The binder covered a helical surface of an ESAT-6-like protein from Microbacterium, where exposed leucines lay among small, polar and charged side chains. The binder was a 112-residue nanobody (VHH), numbered sequentially rather than by an antibody scheme. All structures and effects came from computation, not experiment.

Target sequence: MGVAVEVDFDQMQTMIDVLLAALSDLHGAGASLSRESQLLLGGWDGEAADAYAGRHASWQTAHGYAADELTSAITSLKRALARYQDAEATILDLVV

Starting design: EVQLVESGGGLVQAGGSLRLSCVASGIISDDDIMAWYRQPPGNERDWVATIHDDTTVYADSVKGRFTVSRDNAKNTLYLQMNSLEPEDTATYYCWDFNGDIWGQGTLVTVSS

Predicted starting complex, target first:
């Protein structure tokens, strides 16, 4: 038994907007942290500074992966929305 | 190699308007995600607005007052800022997500 899923184009567009805003916020936070870390490390030496630099690099790697995943999700949703809109236009042409 | 150069910053009275420009030295396409960020004095860098193709999104603090736009023929991203408030005082940065690069920033000072 199949369940028909009704596609809501406005809801899909809203999700795309939310994800793009989230990506932008994520990047802004990463840039702020990177800038403050660079300022801190510019005047700081020793084993504690080295340990902090290592933790920061690990965070930047994880941040980059999350940003890539968000970008991929946005691209996939935009592609899906375009395909659904094209399919709707084709059906309308057949009825008219 | 792509470089971004922001311009259009300056001193303006509250309620005034400015238009910032970000000129890219390389090719910009509609597929590029580009954004404006700002850093108020002594504070963290905050997101302002993002454009991807014909999709634009804004931070709540600037929605309705700021407009981001792109002119691909000129490789330029714009930020139109209206109804400026002292809280908008910041260095404004342009960023290209795909190239992962920043500009040098342009200072906007809004006096009360």
């Amino acid at each position: 038994m199949g369940v028909a899923v009704e596609v809501d184009f406005d809801q899909m567009q809203t999700m795309i907007d939310v994800l793009l805003a989230a990506l932008s916020d994520l990047h802004g936070a990463g840039a702020s942290l990177s800038r403050e870390s660079q300022l801190l490390l510019g005047g700081w030496d020793g084993e504690a500074a080295d340990a902090y630099a290592g933790r920061h690099a690990s965070w930047q790697t994880a941040h980059g992966y999350a940003a890539d995943e968000l970008t991929s999700a946005i691209t996939s949703l935009k592609r899906a929305l375009a395909r659904y809109q094209d399919a709707e236009a084709t059906i309308l042409d057949l009825v008219v | 190699e792509v470089q971004l150069v922001e311009s259009g910053g300056g001193l303006v009275q509250a309620g005034g308007s400015l238009r910032l420009s970000c000129v890219a030295s390389g090719i910009i396409s509609d597929d590029d995600i580009m954004a404006w960020y700002r850093q108020p004095p002594g504070n963290e860098r905050d997101w302002v607005a993002t454009i991807h193709d014909d999709t634009t999104v804004y931070a709540d603090s600037v929605k309705g007052r700021f407009t981001v736009s792109r002119d691909n023929a000129k490789n330029t991203l714009y930020l139109q800022m209206n109804s400026l408030e002292p809280e908008d005082t910041a260095t404004y940065y342009c960023w290209d997500f795909n190239g992962d690069i920043w500009g040098q920033g342009t200072l906007v000072t809004v006096s009360s």

Initially, binder I33 in CDR1 and T50, H52, T55 and V57 in CDR2 surrounded target L20. Binder W95 and F97 in CDR3 met target H27, while framework Y37 and W47 lay against target S24. Each candidate was made from the running best, at first this design, and compared with it.

Computationally, the binder carrying T50D and V57K bound far less favorably than the running best. T50 had hydrogen-bonded to target S24, and V57 had touched target D17. Both had contacted target L20, where charges may have been unwelcome, but no reliable pose emerged to show this.

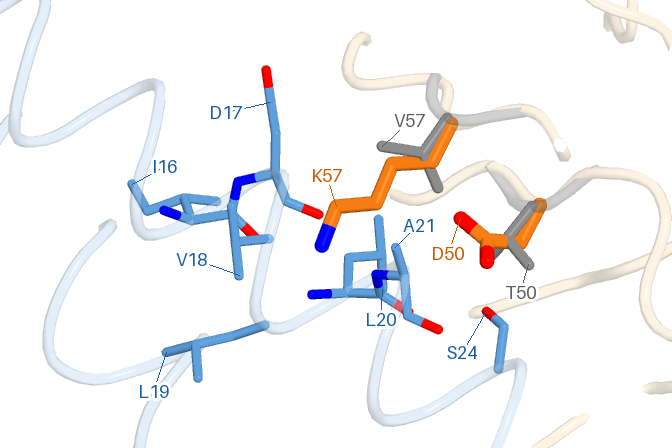
T50D and V57K overlaid on the earlier pose near target D17, L20 and S24, with old side chains gray, new ones orange and target residues blue. In every panel, a dashed line is a polar contact in that particular model; the description keeps to bonds found in a majority of the models.

In the I33M/V57L variant, the predicted interaction with the target was greatly weakened. Both original residues had rested against target L20. Their replacements were hydrophobic but lacked β-branching, suggesting that shape mattered, although the binder's placement was uncertain.

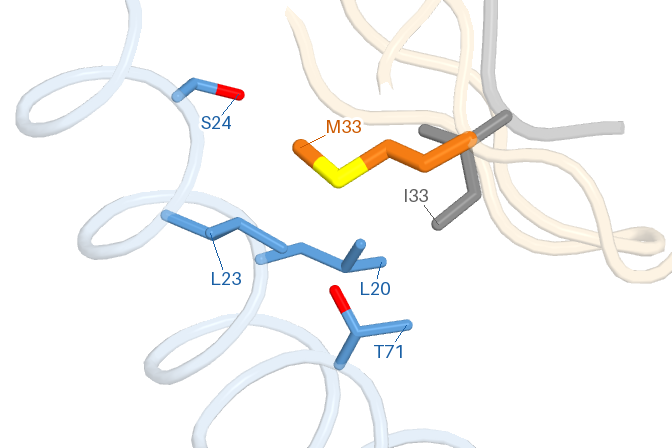
I33M with target L20, L23, S24 and T71.

H52Y with V57Y sharply weakened modelled binding. H52 had contacted target L20 and hydrogen-bonded to target K78. Two tyrosines may have crowded the area, but without a dependable pose neither could be singled out.

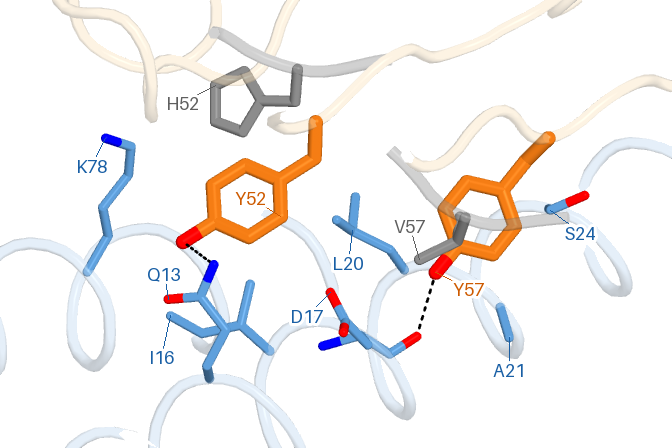
H52Y and V57Y with target D17, L20 and K78.

Applied together, V57L and F97L were predicted to be highly detrimental. The ring of F97 had covered target L23, S24 and H27, and the new contacts could not be established. V57L had now appeared in two unfavorable pairs, but never alone.

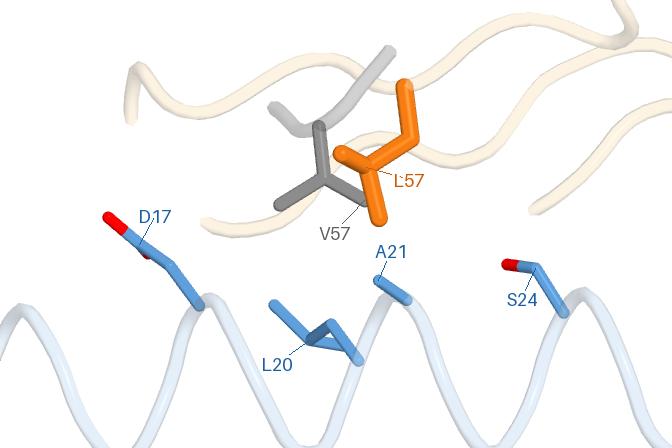
V57L with target D17, L20, A21 and S24.

The candidate carrying T50S and T55H was computed to bind much less favorably. The threonines had touched target L20 while hydrogen-bonding to target S24 and K78, respectively. Both replacements could still form hydrogen bonds, yet no convincing pose resulted, hinting that polarity alone was insufficient.

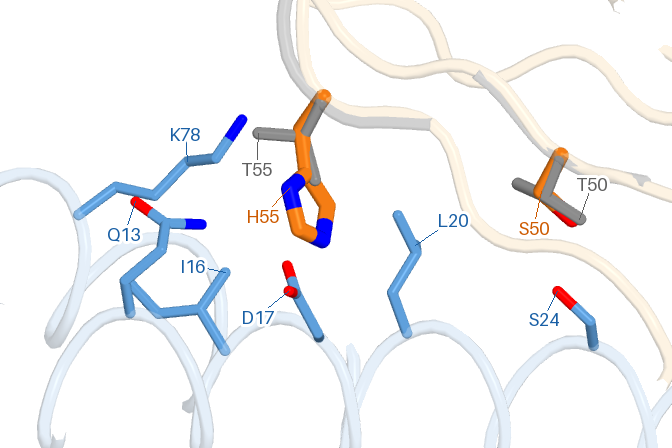
T50S and T55H overlaid on the earlier pose near target L20, S24 and K78.

In the T50L/W95Q variant, the modelled interaction was much weaker. Leucine removed the hydroxyl facing target S24, and glutamine removed the indole that had contacted and hydrogen-bonded to target H27. The pose was unresolved, and the two effects were inseparable.

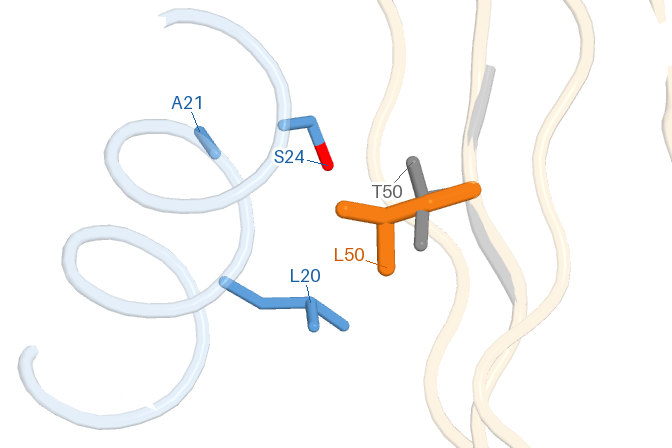
T50L overlaid on the earlier pose near target L20, A21 and S24.

I33Y with T55L weakened predicted binding. Tyrosine added bulk at a position bordering target L20, and leucine could not reproduce the hydrogen bond from T55 to target K78. Either might have contributed, as the binder could not be placed reliably.

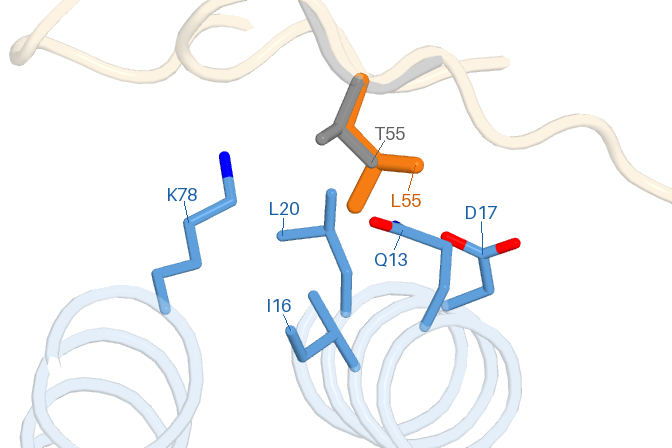
T55L overlaid on the earlier pose near target Q13, L20 and K78.

On its own, I33T was predicted to be strongly detrimental. Threonine kept the β-branch but offered a smaller, more polar surface to target L20. No trustworthy pose was obtained, but this isolated change suggested a need for isoleucine's nonpolar contact.

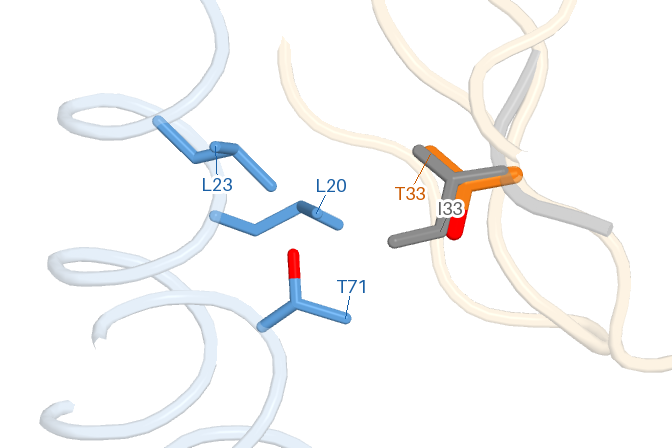
I33T overlaid on the earlier pose near target L20, L23 and T71.

Computationally, the binder carrying D53Y in CDR2 bound far less favorably. D53 had only grazed target K78, and the variant had no well-defined pose. So marginal a contact did not explain the loss.

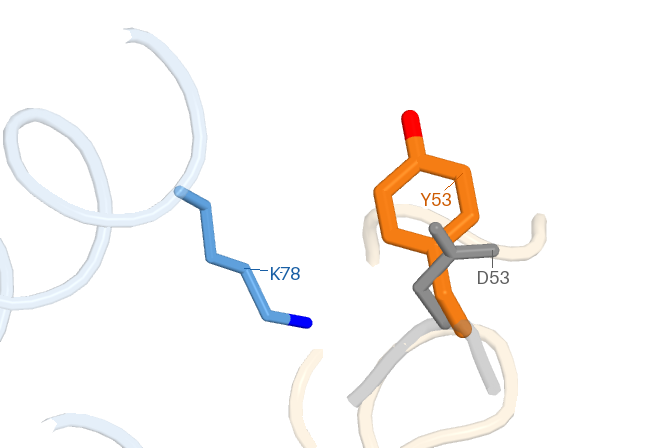
D53Y overlaid on the earlier pose near target K78.

In the D100K variant, the predicted interaction was greatly strengthened. This CDR3 aspartate had scarcely reached target H27, whereas lysine formed a salt bridge with target D68, making charge complementarity the likely cause. Binder I33 also gained contact with target L23, and binder D53 with target K78. These gains evidently outweighed the loss of hydrogen bonding from binder H52 to K78 and the approach of binder E44 to the like-charged target E36. This candidate became the running best.

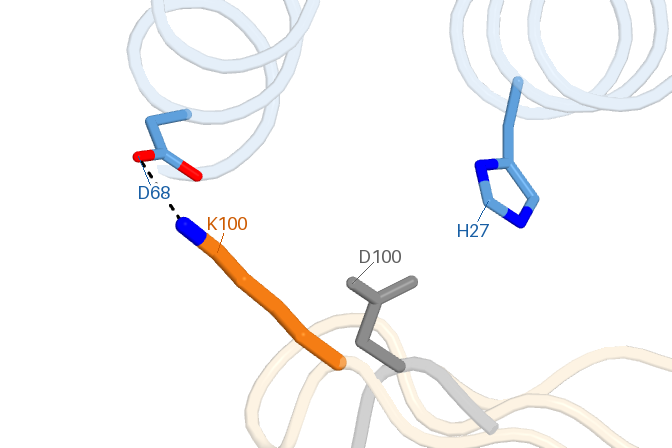
D100K with target H27 and D68.

W95H with N98T weakened modelled binding. Histidine still contacted target H27, but with a smaller, more polar ring. In CDR3, N98 had brushed target T71, and threonine made no persistent contact. Binder D53 also lost its salt bridge to target K78. Neither change was retained.

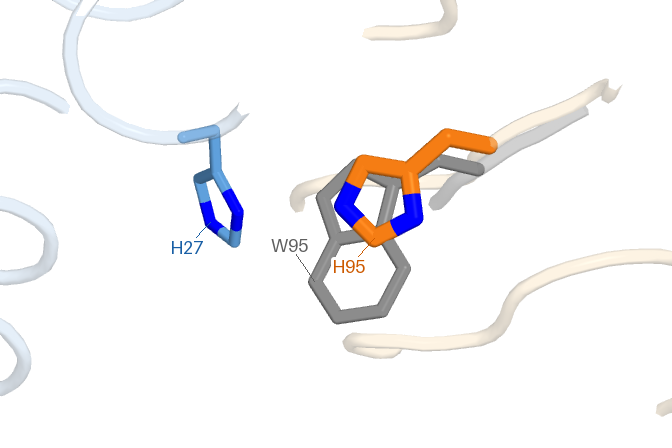
W95H with target H27.

Applied to the D100K binder, T50P and T55K were predicted to be severely detrimental. Proline removed the hydroxyl bonded to target S24 and may have distorted the backbone. T55 had hydrogen-bonded to target Q13 and K78, so lysine there risked charge repulsion. No credible pose was available to test either idea.

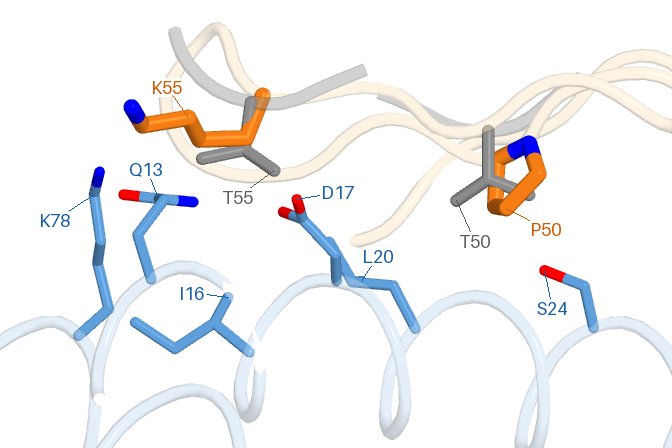
T50P and T55K overlaid on the earlier pose near target Q13, S24 and K78.

The candidate carrying F97N and N98F was computed to bind more favorably than the running best. N97 exchanged phenylalanine's contacts with target L23 and H27 for hydrogen bonds to target H27 and T71, a plausible match for these polar neighbors. F98 made no lasting target contact, though an indirect contribution remained possible. Binder E44 also no longer lay near target E36. Both changes were carried forward.

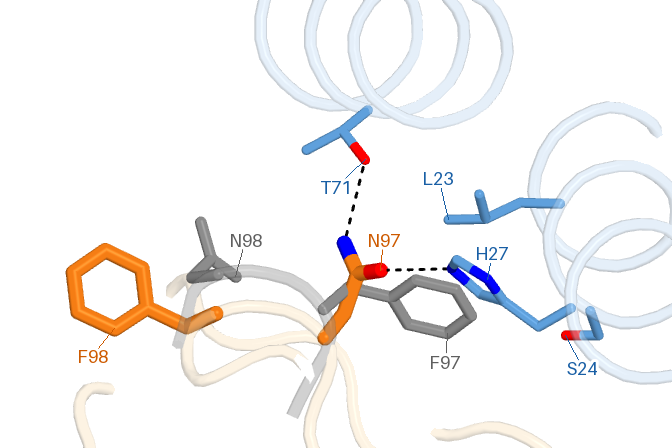
F97N and N98F with target L23, H27 and T71.

In the D53F variant, the predicted interaction was essentially preserved. Phenylalanine gave up the salt bridge to target K78 but still lay against that lysine, so the charge pair appeared dispensable here. The contacts did not explain the contrast with D53Y, which had been tested in a different background. D53 was kept.

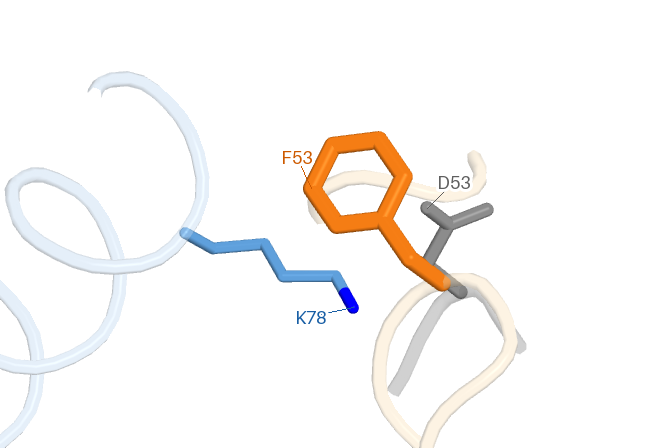
D53F with target K78.

N97S markedly weakened modelled binding. The hydrogen bonds to target H27 and T71 disappeared, and serine, probably too short to bridge them, found no stable partner. This supported a direct role for the asparagine, which was retained.

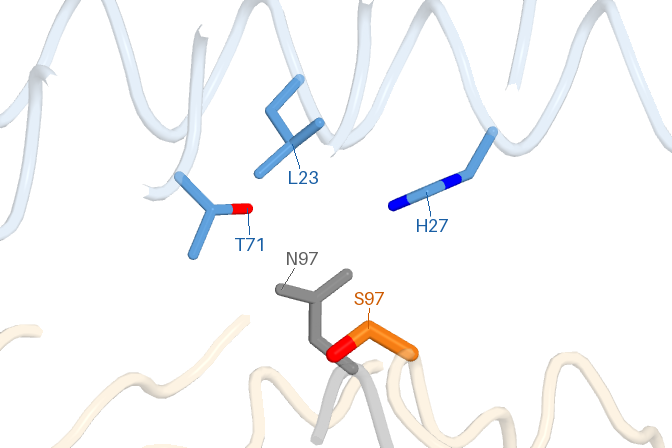
N97S with target L23, H27 and T71.

Applied to this binder, T50V was predicted to be roughly neutral. Valine traded the hydrogen bond to target S24 for contact with target L20. In the framework, W47 gained a hydrogen bond to target D25, while E44 and R45 lost contact with target S32. Valine alone among the replacements tried here shared threonine's shape, suggesting that shape mattered more than the hydroxyl, although the others had all come in pairs. T50 stayed.

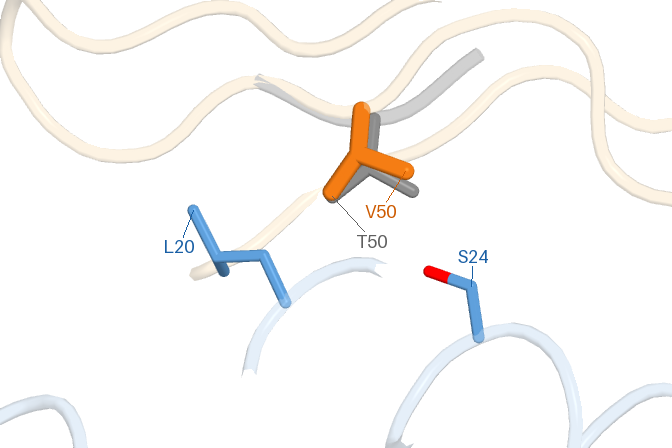
T50V with target L20 and S24.

Computationally, the binder carrying H52Y and W95F bound more favorably. Y52 kept histidine's contacts with target L20 and K78 and extended to target I74 and T75, a patch plausibly suited to its larger ring. F95 maintained contact with target H27, which binder K100 now also touched. The gain could not be assigned to either change alone, and the earlier loss with H52Y may have reflected V57Y or the different background. Both changes entered the running best.

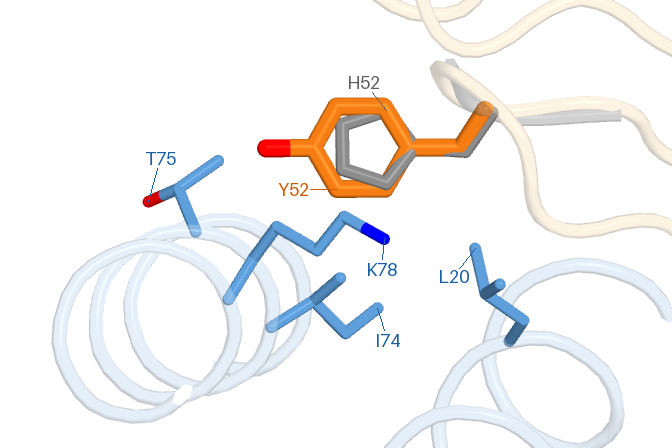
H52Y with target L20, I74, T75 and K78.

In the F95A variant, the predicted interaction was greatly weakened. Alanine lost the ring's contact with target H27, and new contacts from binder F98 to target L23 and H27 did not compensate. Together with the glutamine and histidine variants, this suggested a preference for a large, hydrophobic aromatic residue. F95 was kept.

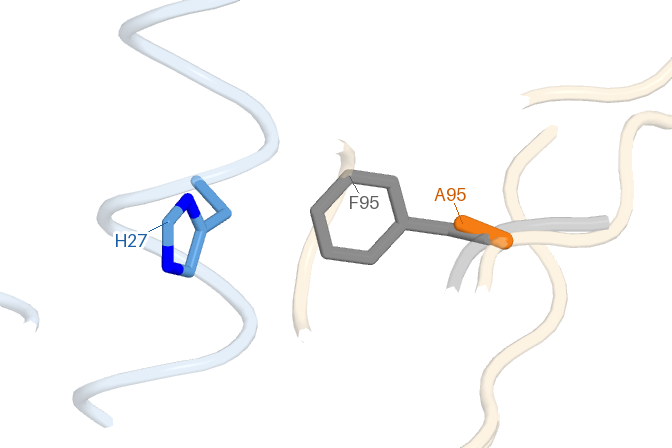
F95A with target H27.

The best design overall carried H52Y, W95F, F97N, N98F and D100K. It had a confidently modelled interface and was predicted to bind far more favorably than the starting design.

Final design: EVQLVESGGGLVQAGGSLRLSCVASGIISDDDIMAWYRQPPGNERDWVATIYDDTTVYADSVKGRFTVSRDNAKNTLYLQMNSLEPEDTATYYCFDNFGKIWGQGTLVTVSS

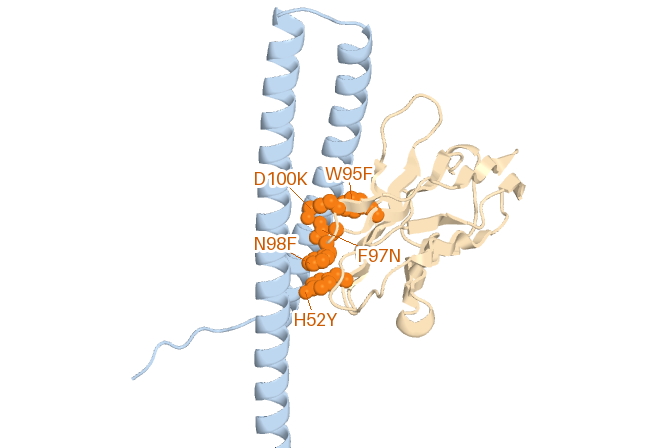
The final complex, with the target pale blue, the binder pale orange and side chains differing from the start shown as orange spheres.

For this target, the predictions favored hydrophobic cover of the leucines with matched polar groups nearby. Binder position 33 was best left as isoleucine against target L20 and L23, and tyrosine at binder 52 suited target L20, I74, T75 and K78. Around target H27, they favored a hydrophobic ring at binder 95, an asparagine at 97 that also reached target T71, and a lysine at 100 paired with target D68. Small β-branched residues at binder 50, 55 and 57 appeared safest, although that evidence came mostly from paired changes. Framework Y37 and W47 contacted target S24 but were never varied. The predictions argued against shortening binder residues 95 or 97, making 33 polar, or introducing bulk or charge at 50, 55 and 57.